# A nanobody against Halolactibacillus shikimate kinase

The nanobody covered a surface of Halolactibacillus shikimate kinase built from several helices and their neighbouring loops, where charged side chains surrounded hydrophobic patches. All structures and outcomes here were computed rather than measured, with each change judged from the predicted interface.

Target sequence: MTPIYLVGFMGSGKTTVGKALAELKQQPLIDLDQLIEQQEKKPITAIFKDDGEAYFRQVEHDALIQTFEYEGIVSTGGGVIERADNRAWLTDKQVVFLETPWSMIVERLKHDKTRPLWQQGLAEKEHLFNRRQPFYEEVSRCVIDTRISTPTELAKRIMTQLGR

Starting nanobody: QVQLQESGGGLVQAGGSLRLSCAASGNLFSYSEMGWYRQAPGKERELVAGIDTGGSTNYADSVKGRFTISRDNAKNTVYLQMNSLKPEDTAVYYCAVHDFFDLNMDYYLDYWGQGTQVTVSS

The two are predicted to dock like this:
């Protein structure tokens, strides 16, 4: 079976829905950022400091292509769609866009004790959110509206829409 | 490593003014958000005011029209001018920096100051 790729903005529930989908399919969940850190043997913040953004985006691309060798669910970073060759590569894959409205993202982040500084600069963050929506849509085979559904319900909808 | 040095806190009468400043030592990336948070006794820390590299600002409703945030990018220093101070403004004020590696905002580092006491007597 080819992997299922989850894309979406920060706070869209990629990990939570990814875990539910992996459980239902009895397949692993692969976190692309963790894979990069494992292969580079340092955190992504150190990759940016030591080697810069262009290097990071190249290793992100290489790791993304490598995930096709696995069976399972791939949770991607919110910026994976920024690089055009990543978008081109994803367009013929089993990609699910977890679509969450900006207002819901803001509400989730307001209550997230692990990200206390995310509450400021909301205008710039909303601009980023709006800029990325067409890219997520461009690469996705299906779009899943995450409003008012449990992660298990969303996972079942994904399986139905992909015919898996 | 970025370090934050705060100054300007103290005791002031209601209706008075104070100016807080916070200098970030070290190199920030191309985009950052600097700001002030406050924590009154028995309350959670809250955002007071923030300003980004481009000068875009945001304020808590409770301070709009009374407080002005500004930033000197050459000095990596953020300022909070606090006018018309009220006893309810009494809190520890913390400088914070949300330093992004680029405009993609996927990865960042957060820095906090030690806090400076502001006490507004009636």

Numbering runs sequentially along each chain, without an antibody scheme. The binder's CDR3 stretched from target T45 and F48 to L128 and R132, while framework residues Y37 and W112 lay against target L117.

## CDR3 and the target's R115 loop

H98E/L109E strengthened predicted binding and became the baseline. In CDR3, H98 had touched target L117 and W118 and hydrogen-bonded to the L117 backbone. E98 still touched L117 but formed salt bridges with target R115 and K125. Binder L109 had rested on target T45, whereas E109 paired with K49. Matching these basic residues with carboxylates probably helped, though neither mutation was tested alone.

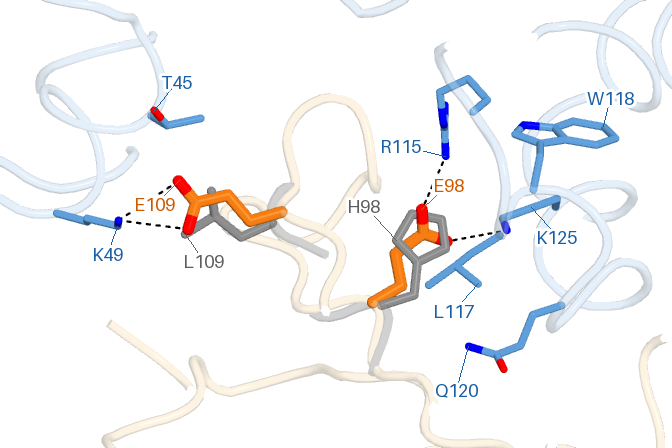
H98E/L109E near target K49, R115 and K125, with old side chains gray, new ones orange and target residues blue. Each close-up shows one of several predicted models, with close polar atoms joined by dashes; the text goes by what most predictions agree on, which may be fewer bonds.

L103P/Y108F/D110N ranked far worse. In the baseline, binder L103 had grazed target E53, Y108 had hydrogen-bonded to R115, and D110 had touched L117. The variant could not be placed reliably, leaving no new contacts to interpret.

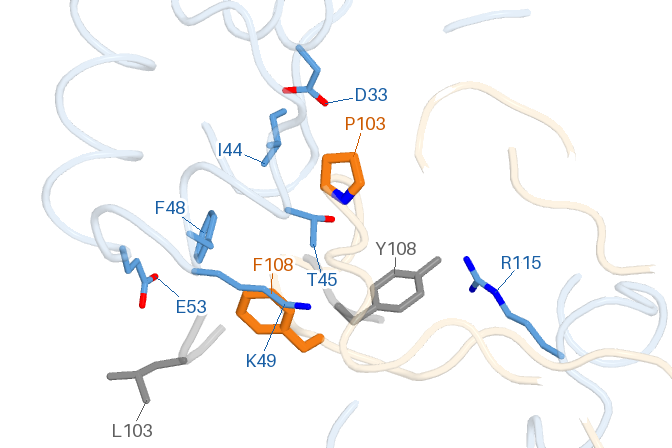
Y108F and L103P near target F48, E53 and R115.

F29I/G35N/E98L brought a large predicted loss. Binder F29 had lain against target K49, and G35 had just reached Q120. No dependable pose emerged, but leucine could not have kept E98's salt bridges, and asparagine may have crowded the space at position 35.

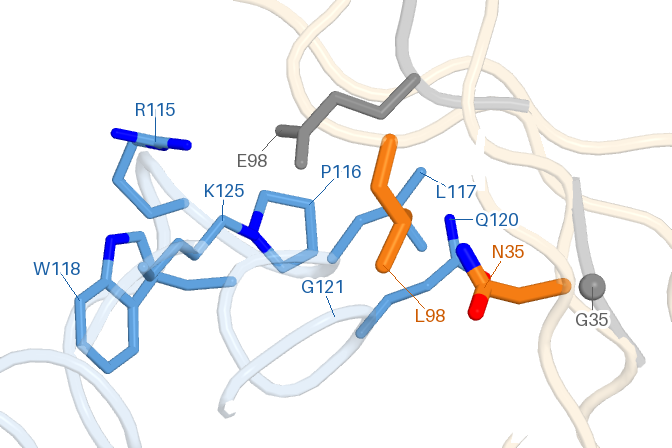
E98L and G35N laid onto the baseline pose, near target R115, Q120 and K125.

With L103P/Y108F, computed binding fell steeply, and the pose was again uncertain. D110N was therefore not needed for such a loss. Proline restricts the CDR3 backbone and phenylalanine lacks tyrosine's hydroxyl for bonding to target R115, but their effects could not be separated.

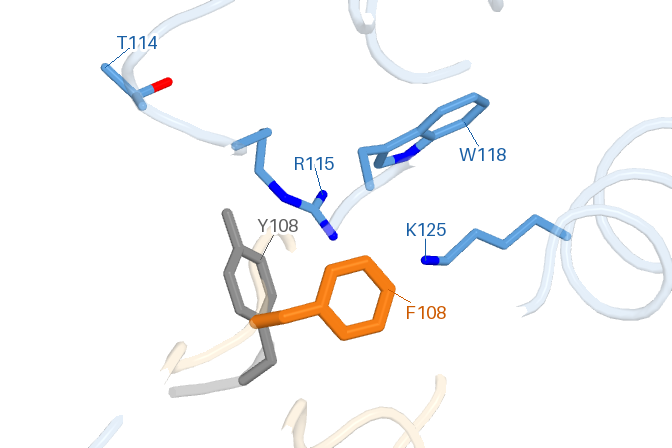
Y108F laid onto the baseline pose, beside target R115 and W118.

Y108F/D110P also ranked far below the baseline and gave no reliable pose. Proline might have distorted the base of CDR3, where D110 had met target L117.

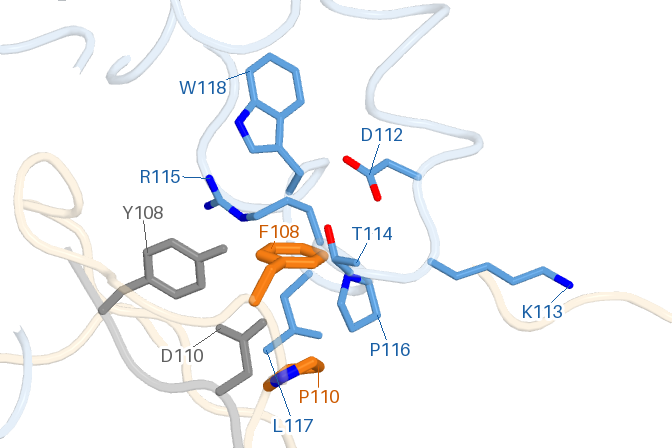
Y108F/D110P laid onto the baseline pose, along target R115, P116 and L117.

## The target helix from Q120 to R132

F29T/E33D/Y108F produced a predicted gain and was carried forward as the baseline. In CDR1, T29 gave up F29's contact with target K49. Binder D33 kept E33's salt bridge to target K125 and added a backbone hydrogen bond to Q120, despite lying near the acidic E124. Binder F108 stayed against target R115 without the hydrogen bond, which was evidently dispensable here.

In CDR2, G54 and N58 gained hydrogen bonds to target E124 and Q119, respectively. The shorter aspartate may have let this face settle closer, although the gain belonged to the mutations as a group.

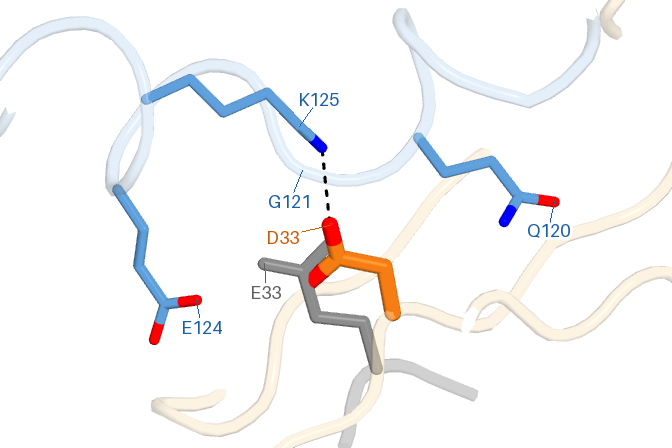
E33D beside target Q120, E124 and K125.

D52S/N104D weakened the modelled interaction. In CDR2, S52 removed a negative charge near target E124 and touched Q120 instead. In CDR3, D104 turned N104's hydrogen bond with target R131 into a salt bridge, but put a charge beside E82. That repulsion may have offset the new pairing.

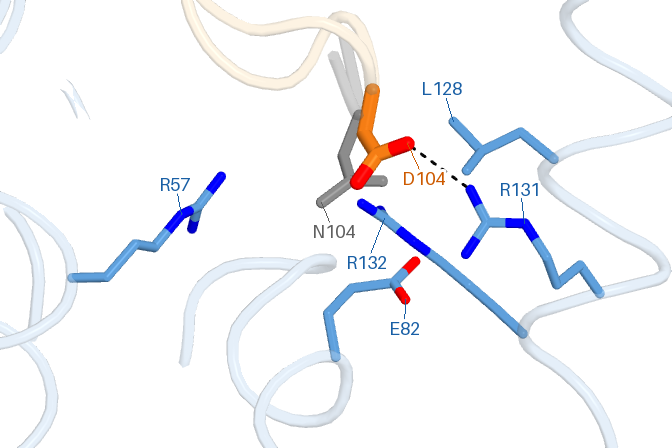
N104D among target E82, L128, R131 and R132.

Computed binding went down with M105S/D110N. Binder M105 had stretched across target E124, K125 and L128, whereas serine only brushed M10 and R115. Binder N110 traded target L117 for P116 and a hydrogen bond to the T114 backbone. Losing methionine's long nonpolar surface was a plausible cost.

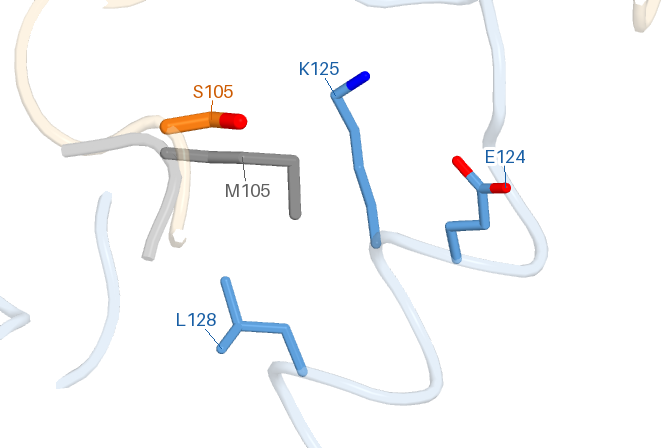
M105S opposite target E124, K125 and L128.

## The CDR3 tip between target F48 and L128

F101P/D102G/L103P ranked worse than the baseline. Binder P101 kept F101's contacts with target T45 and F48 but lost K49. G102 gave up D102's packing against target F48 and its salt bridge to R57, and P103 made no stable contact. The tip seemed to have lost part of its grip.

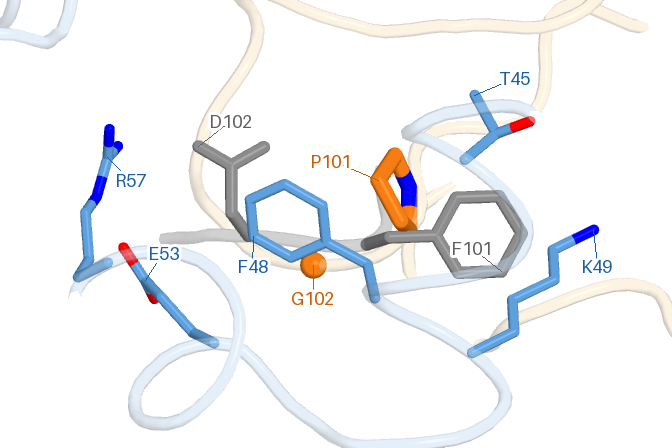
F101P and D102G near target T45, F48, K49 and R57.

Predicted binding was weaker for F101P/L103P/M105S. The binder shifted, and although P103 reached target E53, P101 no longer met F48 and S105 lost methionine's helix contacts. Removing two large hydrophobic side chains probably cost more than the prolines supplied.

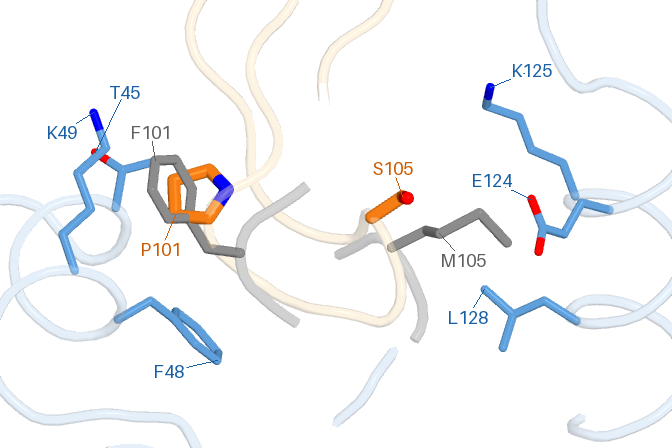
F101P and M105S with target F48, K49, K125 and L128.

F101P/M105S/D110N was likewise a predicted loss. In a shifted pose, P101 retained all of F101's target partners and N110 bonded to the target T114 backbone, but S105 again left L128 and its neighbours. Every design containing M105S had ranked worse, which implicated it without isolating it.

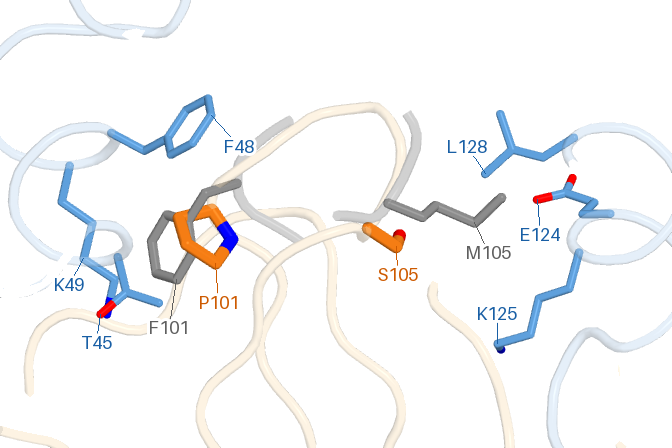
F101P and M105S with target T45, F48, E124 and L128.

With F101P/L103P/N104D, the modelled interaction got weaker. Binder P101 lost target F48, and P103 touched E53. Binder D104 formed salt bridges with target R57, R131 and R132, yet also sat near E53 and E82. In this pocket of mixed charge, the extra pairings apparently did not cover the combined costs.

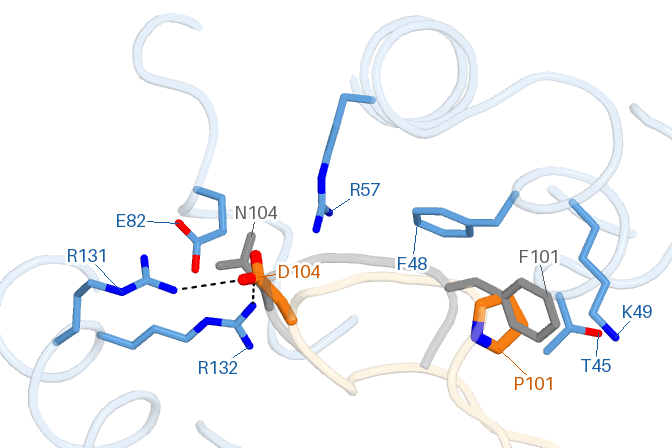
N104D and F101P with target F48, R57, E82, R131 and R132.

## The nanobody face over target L117 and Q120

G35R/D52F/F101L sent computed binding sharply down, and no trustworthy pose remained. Binder G35 had hydrogen-bonded through its backbone to target Q120, D52 had touched E124, and F101 had covered T45, F48 and K49. Arginine, like asparagine earlier, may have been too large for position 35.

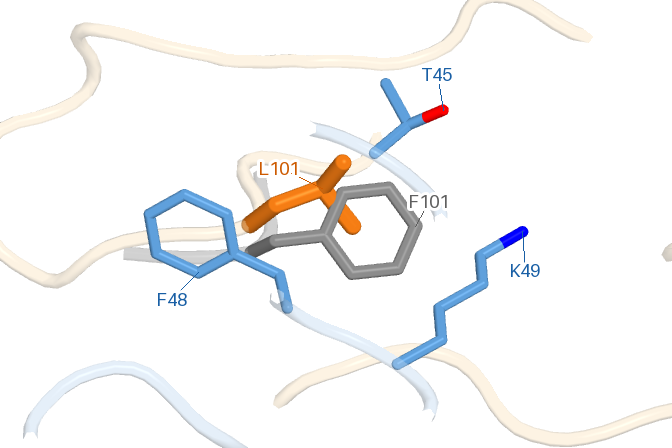
F101L against target T45, F48 and K49.

N104D/D110N ranked worse. Binder D104 paired with target R131 and R132 but again faced E82, while N110 moved from L117 to P116 and T114. The bond from binder G35 to target Q120 and the contact of Y37 with L117 also disappeared, suggesting that local gains came with poorer seating elsewhere.

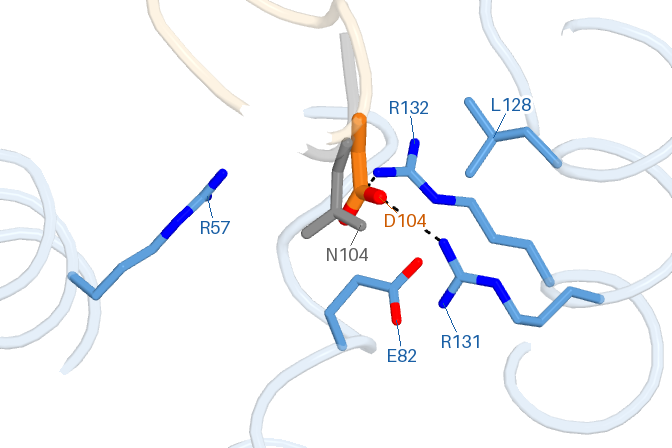
N104D between target E82, R131 and R132.

D33E/F108I made predicted binding much weaker. Binder E33 kept the salt bridge to target K125, but the backbone bonds from positions 33 and 35 to Q120 were lost. I108 still touched target R115, though a branched side chain may cover arginine less well than a flat ring. These modest contact changes did not fully explain so large a drop.

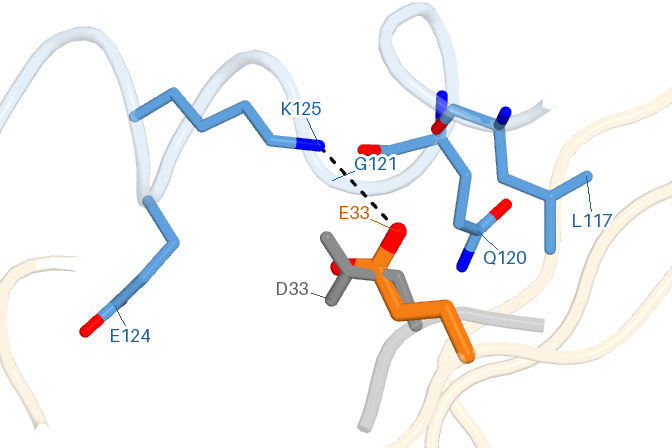
D33E near target Q120, E124 and K125.

## The stem and middle of CDR3

A96W/V97T/F100Y ranked far worse and could not be positioned with confidence. Binder A96 had sat against target L117, while V97 and F100 made only glancing contacts. Tryptophan plausibly overfilled the space beside L117, although an effect on the loop's own shape was also possible.

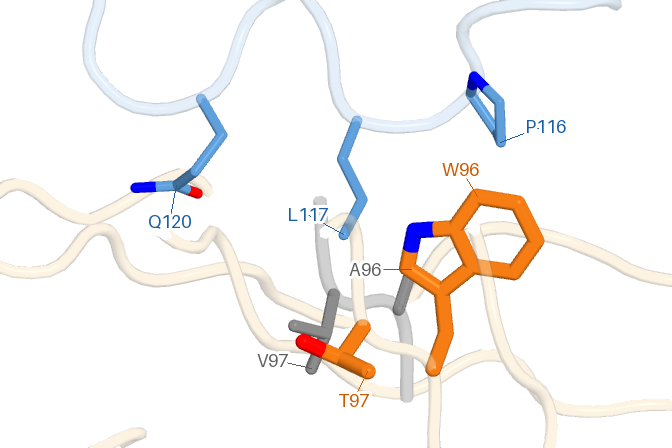
A96W and V97T beside target P116, L117 and Q120.

N104Q/M105D/D106Y gave a large predicted loss. The pose changed: Q104 hydrogen-bonded around target G11, T15 and D31, D105 bonded to the G11 backbone, and Y106 lay on target M10, R108 and L109. Gone were binder N104's bonds to target R131 and R132, M105's helix packing and D106's salt bridge to R132. The many new contacts apparently could not replace them.

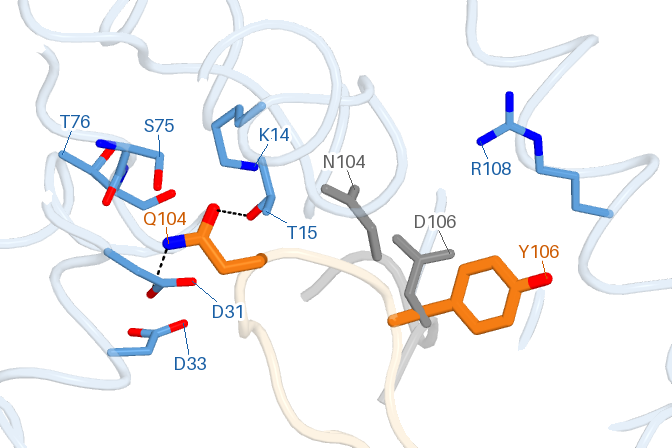
N104Q and D106Y near target K14, T15, D31 and R108, with the old binder laid onto the new pose.

## What the target surface favored

The best design overall carried F29T/E33D/H98E/Y108F/L109E. It ranked far better than the starting nanobody, with moderate confidence in its predicted interface.

Final nanobody: QVQLQESGGGLVQAGGSLRLSCAASGNLTSYSDMGWYRQAPGKERELVAGIDTGGSTNYADSVKGRFTISRDNAKNTVYLQMNSLKPEDTAVYYCAVEDFFDLNMDYFEDYWGQGTQVTVSS

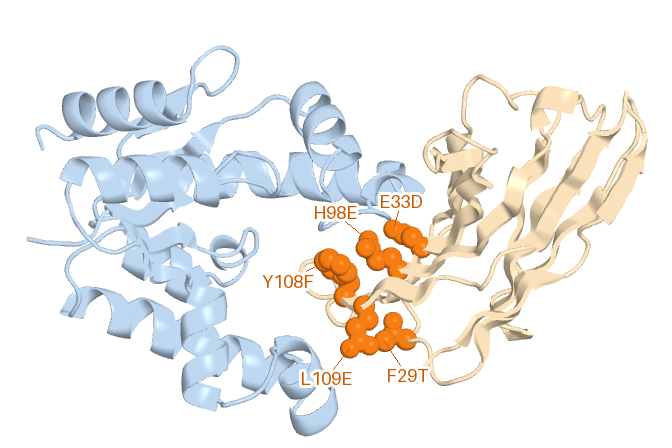
The final complex, with the target pale blue, the binder pale orange and side chains that differ from the start as orange spheres.

The predictions favored acidic binder residues facing the target's basic ones: E98 at R115 and K125, E109 at K49, and a short D33 at K125, alongside the retained D102 at R57 and D106 at R132. They favored large hydrophobic side chains in CDR3, with F101 and the unchanged Y107 around target F48, M105 on L128, and an aromatic ring at binder position 108 against R115. Around target L117 and Q120, the best design kept the small G35 and A96, with framework Y37 and W112 supplying packing.

Designs ranked worse when they added bulk at binder positions 35 or 96, put prolines into CDR3, shortened M105, replaced D110, or charged the neutral N104 beside target E82. Because mutations always came in groups, each of these preferences remained an inference.